Researcher: The target is a DUF6881 domain-containing protein from Oscillospiraceae.

Target sequence: MEYIYISYLTHEEDDPAESYVELDETHRERRRVDLYDNGMCFAYGGIYGYSEALSKTPYPESPYGLNRPGEVDARPISGEAFEAFWFQLPERPTGFMDAIF

Starting minibinder: SEEELKKKAFEILDELAEELRRNPGIDPNIVEKIVDELERYRKMLGPRAPKLINVIEELREYIERKREENQ

Modelled complex:
Amino acid sequence: MEYIYISYLTHEEDDPAESYVELDETHRERRRVDLYDNGMCFAYGGIYGYSEALSKTPYPESPYGLNRPGEVDARPISGEAFEAFWFQLPERPTGFMDAIF
Amino acid sequence: SEEELKKKAFEILDELAEELRRNPGIDPNIVEKIVDELERYRKMLGPRAPKLINVIEELREYIERKREENQ
Repeated sequence: MEYIYISYLTHEEDDPAESYVELDETHRERRRVDLYDNGMCFAYGGIYGYSEALSKTPYPESPYGLNRPGEVDARPISGEAFEAFWFQLPERPTGFMDAIF
Repeated sequence: SEEELKKKAFEILDELAEELRRNPGIDPNIVEKIVDELERYRKMLGPRAPKLINVIEELREYIERKREENQ
């Protein structure tokens, strides 16, 4: 498994500002967490389901292949960093209804 | 285009969010019609707008709660 943190330095309001991604052996998303500017946080894959939200497009062999200066800053992270964030989600995430009130 | 569909979907959602803030007593049948339209966009967009999956589920739960309050 590979684990990636992505910061979308330039993004539309309705797109994520950050993503935490777990990749399988084929470099495709297995689990992902998206964080938005307004504090919304959504998880896909694993116990949360919603696998239809996961991209079927393989990632570059290196996470640095995603980088676009000033726009996308991607880097590898440890599995421990990903798991720490993943297993604390119910204690942190803001949903849509929370974000609009 | 997919970008225009995405833009329209989130415009609809923004308008609904504003209406929910202004009118907490809105008829849940009205909210449901809007959510049904958002569902059509979700199906067309798929993984290109993943938060629509989450948002639609939260809105349907909200509708259900409002209907139960009136029983």

All structures and binding outcomes here are computed predictions, not measurements.

Might the K51R variant be expected to bind the target more poorly?

Modeller: Yes, far poorer binding is expected. On binder helix 3, Lys51 lies against target Tyr36, Met40 and Phe42 and forms a salt bridge with target Asp14. Arginine keeps the charge, yet the binder cannot be placed reliably, so its broader charged tip may fit badly. The starting design remains the current lead.

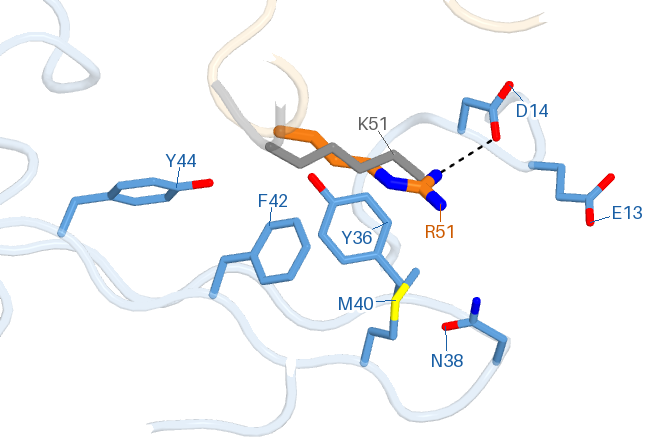
K51R, with the old side chain gray, the new one orange, and target residues including Asp14, Tyr36 and Phe42 blue. The close-ups each come from a single predicted structure, whose polar contacts are dashed; a bond that most other predictions lack is treated as absent in the text.

Researcher: Would you keep L13V+K51F or drop it?

Modeller: Keep it; predicted binding improves, making it the current lead. On helix 1, Val13 touches target Phe96 as leucine did. Phe51 gives up the salt bridge but rests against target Tyr36 and Phe42. Those aromatic neighbours may prefer a ring to a charge, though neither substitution is tested alone.

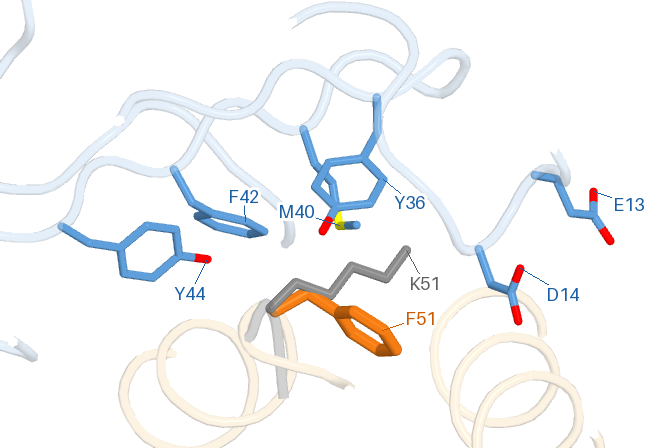
K51F beside target Tyr36 and Phe42.

Researcher: Where does L59I stand relative to the current lead?

Modeller: Level with it in predicted binding, so Leu59 stays. Both isomers reach target Phe96 from helix 3, suggesting that either shape serves this hydrophobic contact.

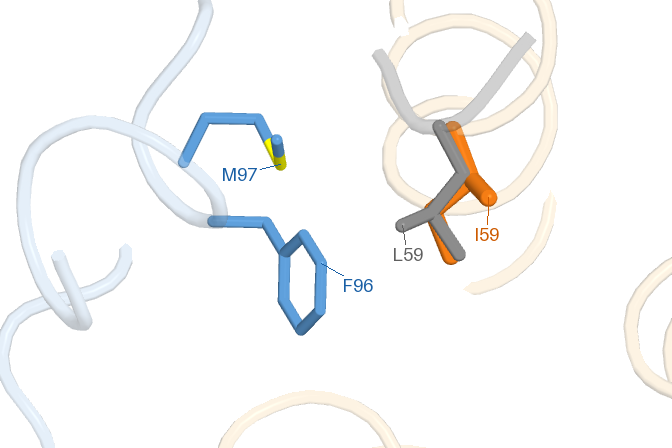
L59I near target Phe96 and Met97.

Researcher: Does F10H reduce the binder's predicted affinity?

Modeller: Yes, sharply. On helix 1, Phe10 contacts target Glu13, Asp14, Tyr36 and Met40, whereas histidine yields no dependable binding arrangement. The smaller, more polar ring probably covers this patch less well.

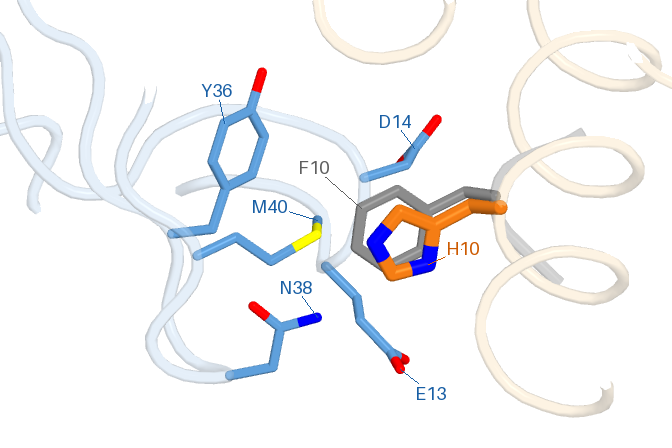
F10H near target Asp14, Tyr36 and Met40.

Researcher: Might N54A be expected to weaken binding?

Modeller: No; it should bind better, and becomes the current lead. On helix 3, Asn54 touches target Phe42 and hydrogen-bonds to target Tyr44. Alanine sits against target Phe42 and Tyr50, while the backbone of binder Phe51 takes up a hydrogen bond to that same Tyr44. The small side chain may let the helix settle differently.

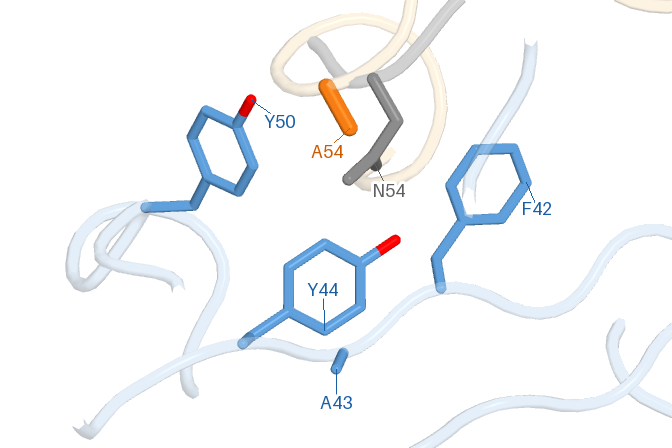
N54A among target Phe42, Tyr44 and Tyr50.

Researcher: Would you keep or drop P50L+V55T?

Modeller: Drop it; predicted binding suffers badly. On helix 3, Pro50 meets target Tyr44 and Ala53, and Val55 meets target Phe42 and Phe96. The variant has no trustworthy placement. A hydroxyl between aromatic rings could be costly, as could leucine's bulk.

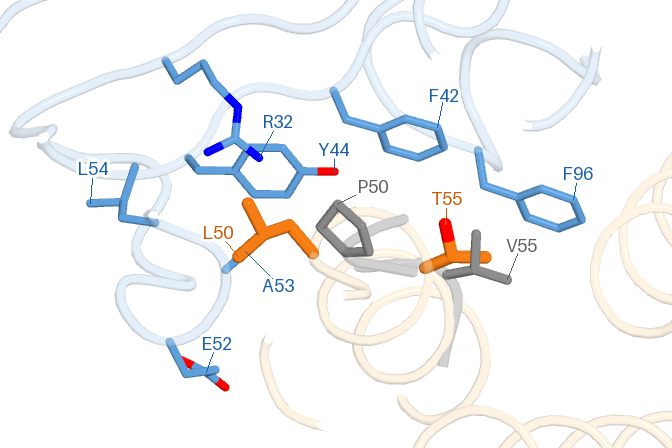
P50L+V55T overlaid on the earlier design's pose, near target Phe42, Tyr44 and Phe96.

Researcher: How does L16I+L59F compare with the current lead?

Modeller: It falls behind in predicted binding. Leu16, on helix 1, and Leu59 both touch target Phe96. Phe59 still does, but Ile16 makes no lasting contact, and binder Leu20 loses target Phe96 and Ile100. Together the substitutions seem to disturb this hydrophobic cluster.

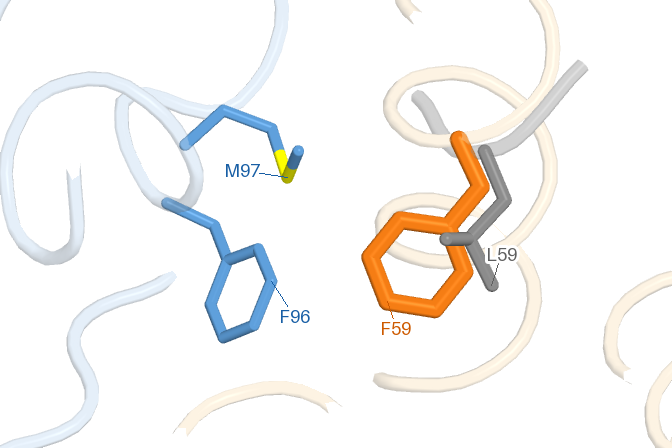
L59F beside target Phe96 and Met97.

Researcher: Does A54M+E57F lower the computed affinity?

Modeller: Yes, greatly. Met54 keeps alanine's partners and adds target Tyr44 and Pro93, while Phe57, also on helix 3, meets target Tyr50 as glutamate did. Binder Leu16 loses target Phe96, but the contacts do not clearly explain so large a decline.

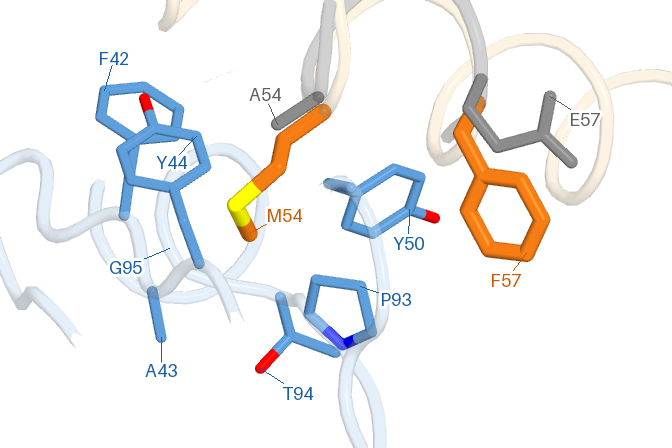
A54M+E57F near target Phe42, Tyr44, Tyr50 and Pro93.

Researcher: Might F10S+Y62W be expected to bind more poorly?

Modeller: Yes, much poorer binding is expected. In the current lead, Phe10 covers target Glu13, Asp14, Tyr36 and Asn38, and Tyr62 on helix 3 touches target Met97. No reliable complex emerges for the variant. Serine may leave a gap, or tryptophan may crowd its site.

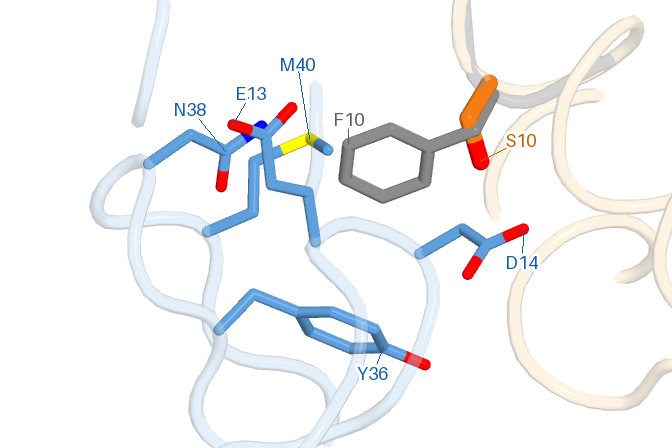
F10S overlaid on the earlier design's pose, near target Asp14 and Tyr36.

Researcher: Is F10D+L59N one to keep or drop?

Modeller: Drop it; modelled binding is far weaker, and the binder's position becomes uncertain. Aspartate would bring negative charge toward target Glu13 and Asp14, and asparagine would put a polar amide by target Phe96. Either could be responsible.

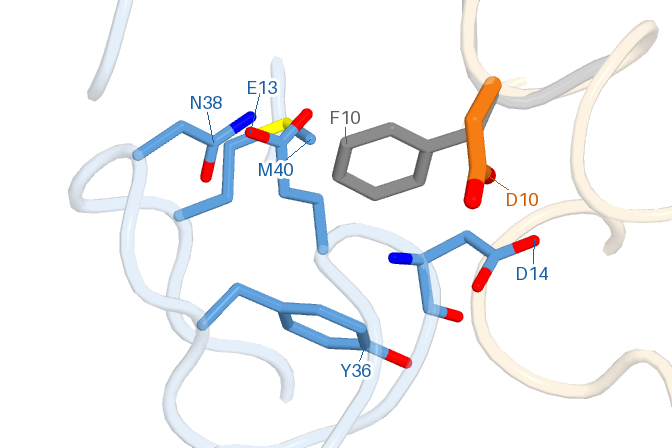
F10D overlaid on the earlier design's pose, near target Glu13 and Asp14.

Researcher: Where does F10Q+I53P stand against the current lead?

Modeller: Far behind in the prediction, with no convincing docked arrangement. It removes both the binder's Phe10 ring and Ile53, which contacts target Tyr50, Glu52 and Ala53. Proline lacks a backbone amide hydrogen and may also distort helix 3.

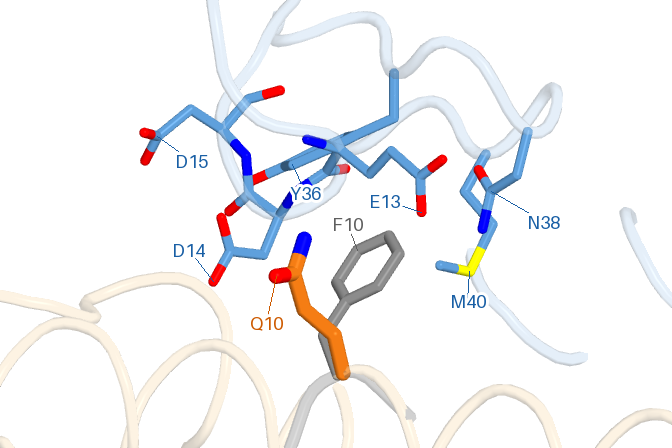
F10Q overlaid on the earlier design's pose, near target Glu13, Asp14 and Tyr36.

Researcher: Does L16Q+E57D reduce the expected affinity?

Modeller: No, it leaves it about the same, and the current lead stays. Gln16 only grazes target Phe96, where leucine rested against it. Asp57 retains glutamate's contact with target Tyr50 and adds a hydrogen bond. The effects may cancel, or both may be small.

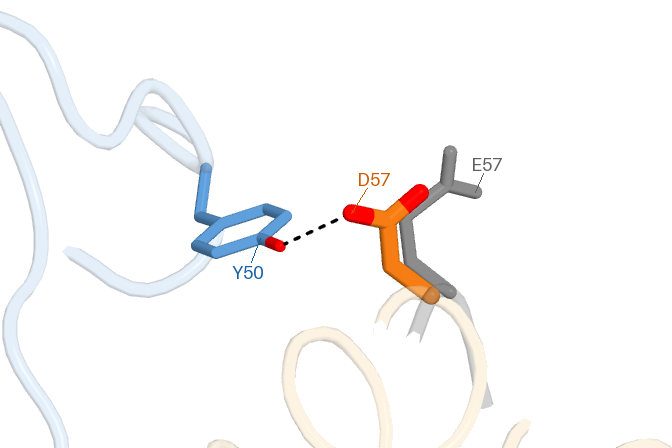
E57D beside target Tyr50.

Researcher: Might F10M+D14M be expected to bind less well?

Modeller: Yes, it should bind far less well. Met10 retains target Asp14 and Tyr36 but loses target Glu13 and Asn38. The binder's own Asp14, on helix 1, hydrogen-bonds to that Asn38, whereas Met14 merely touches it. Losing the ring, the bond or both may matter.

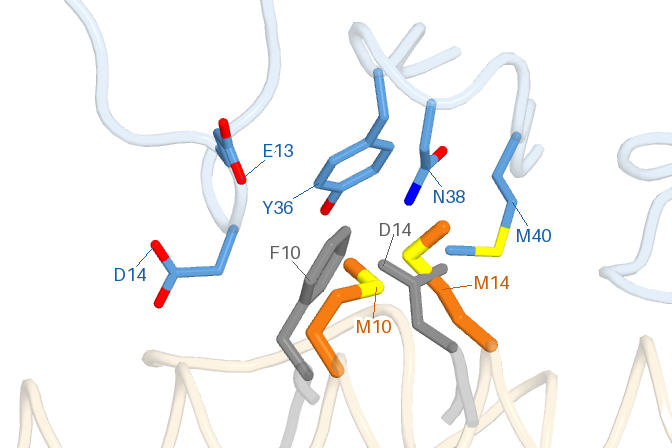
F10M+D14M near target Asp14, Tyr36 and Asn38.

Researcher: Would you keep D14K or drop it?

Modeller: Drop it; predicted binding suffers. Lys14 trades the hydrogen bond to target Asn38 for a salt bridge with target Glu13. Binder Glu11 now lies near that same negative charge, and binder Leu20 loses target Phe96. The new bridge apparently does not compensate.

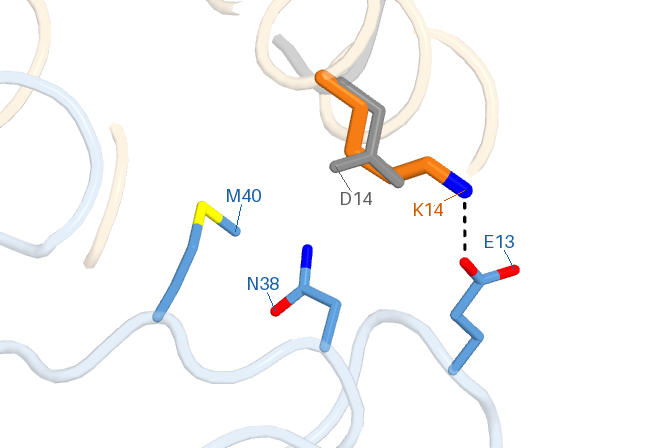
D14K near target Glu13 and Asn38.

Researcher: Where does A17I+A54N stand relative to the current lead?

Modeller: Ahead in predicted binding, so it takes over. On helix 1, Ala17 touches target Phe96 and Ile100; isoleucine also reaches target Met40 and Ala99, plausibly filling hydrophobic space. The restored Asn54 again hydrogen-bonds to target Tyr44, and binder Glu57 to target Tyr50. Alanine was favored at position 54 earlier, which hints at a benefit from Ile17, but no variant isolates it.

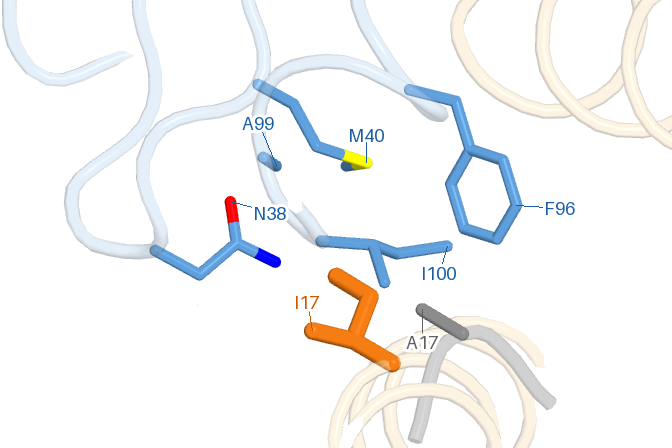
A17I among target Met40, Phe96, Ala99 and Ile100.

Researcher: Does P50K reduce the modelled affinity?

Modeller: Yes, by a wide margin. Lys50 keeps proline's contact with target Tyr44 and adds a hydrogen bond to the backbone of target Ala53, but it approaches target Arg32. Charge repulsion may be the cost, or the loss of proline's rigidity.

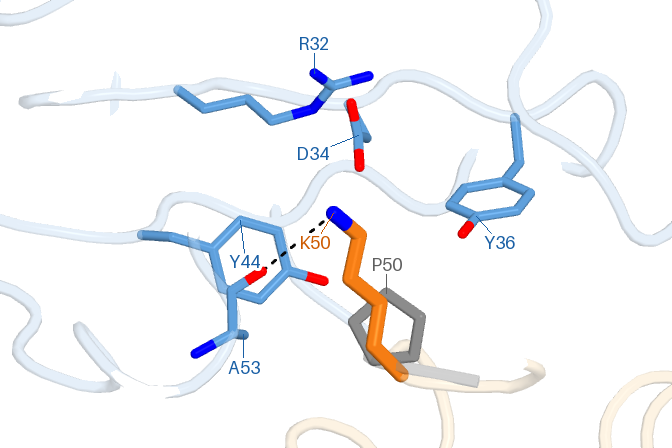
P50K near target Arg32, Tyr44 and Ala53.

Researcher: Might V55W be expected to bind more poorly?

Modeller: Yes, far poorer binding is predicted. Trp55 adds target Met40 to valine's partners, target Phe42 and Phe96, but binder Val13 loses both that Met40 and Phe96. The large ring seems to displace its neighbour on helix 1.

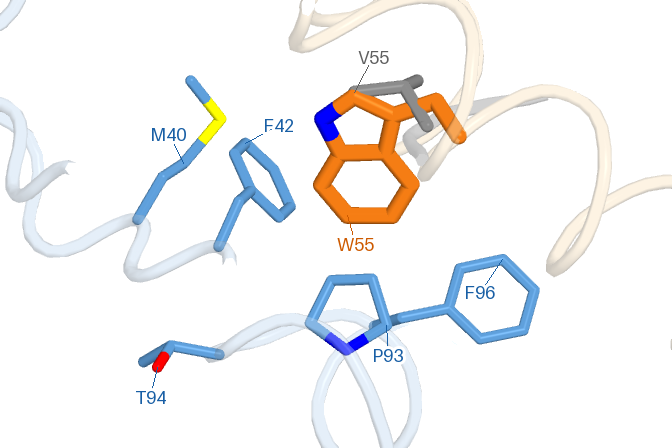
V55W among target Met40, Phe42 and Phe96.

Researcher: Would you keep or drop V55I+E57K?

Modeller: Drop it; computed binding falls steeply. Ile55 keeps target Phe42 but exchanges target Phe96 for Thr94 and Met97. Lys57 touches target Tyr50 without glutamate's hydrogen bond. Binder Val13 and Leu16 also lose target Phe96, suggesting a disrupted hydrophobic cluster, though either substitution could contribute.

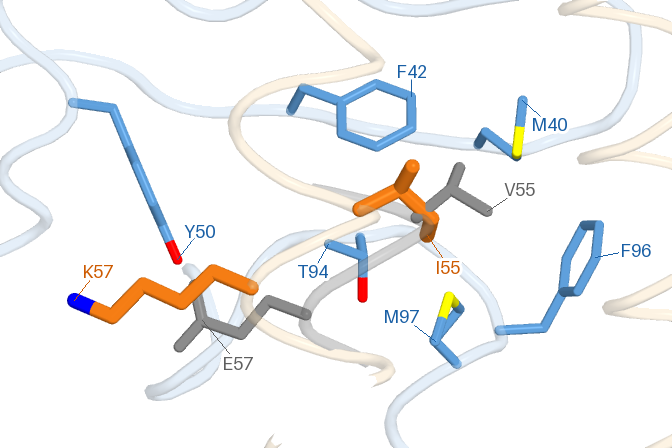
V55I+E57K near target Phe42, Tyr50 and Phe96.

Researcher: Where does K7R+V55I stand against the current lead?

Modeller: Far behind in predicted binding. On helix 1, Arg7 preserves lysine's backbone hydrogen bond with target Asp14, and Ile55 keeps valine's partners. However, binder Val13 and Leu16 lose target Phe96, and binder Ile17 loses target Ile100. Both Ile55 variants thus suggest little spare room, though each carries another substitution.

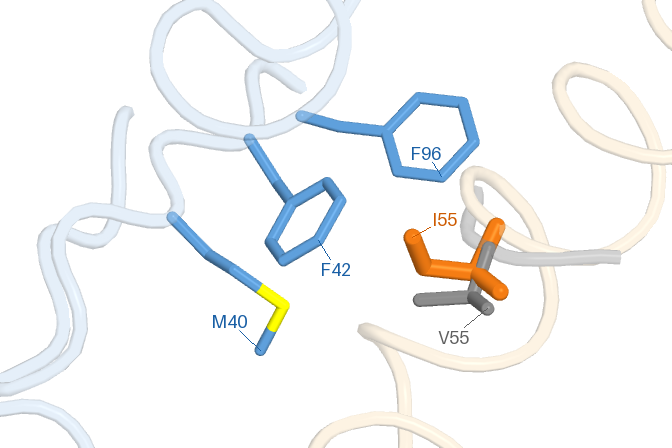
V55I beside target Met40, Phe42 and Phe96.

Researcher: Which design comes out best overall?

Modeller: The one carrying L13V+A17I+K51F, with position 54 back at its original asparagine. It is predicted to bind far better than the start, with a confidently modelled interface.

Final sequence: SEEELKKKAFEIVDELIEELRRNPGIDPNIVEKIVDELERYRKMLGPRAPFLINVIEELREYIERKREENQ

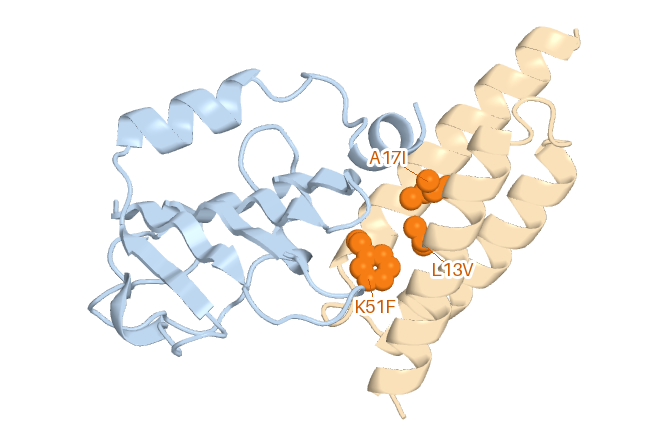
The whole final complex, with the target pale blue, the binder pale orange, and side chains that differ from the start as orange spheres.

Researcher: What does this target want from a binder?

Modeller: The predictions favor closely fitted hydrophobic side chains on helices 1 and 3. Phenylalanine suits binder positions 10 and 51, both against target Tyr36. Aliphatic residues at binder positions 13, 16, 17, 20, 55 and 59 surround target Phe96, with valine at 13 and 55, isoleucine at 17, and either leucine or isoleucine at 59.

Around that core, the favored design hydrogen-bonds through Asp14 to target Asn38, through Glu57 to target Tyr50, and through Arg21 and Glu58 to the target's backbone. Binder position 54 accommodates alanine or asparagine.

The predictions discourage replacing binder Phe10, Pro50 or Val55, although much of that evidence comes from paired substitutions. They also disfavor arginine at 51 and lysine at 14. Extra bulk or a new salt bridge can accompany weaker predicted binding, especially when neighbouring binder residues lose their hold on target Phe96.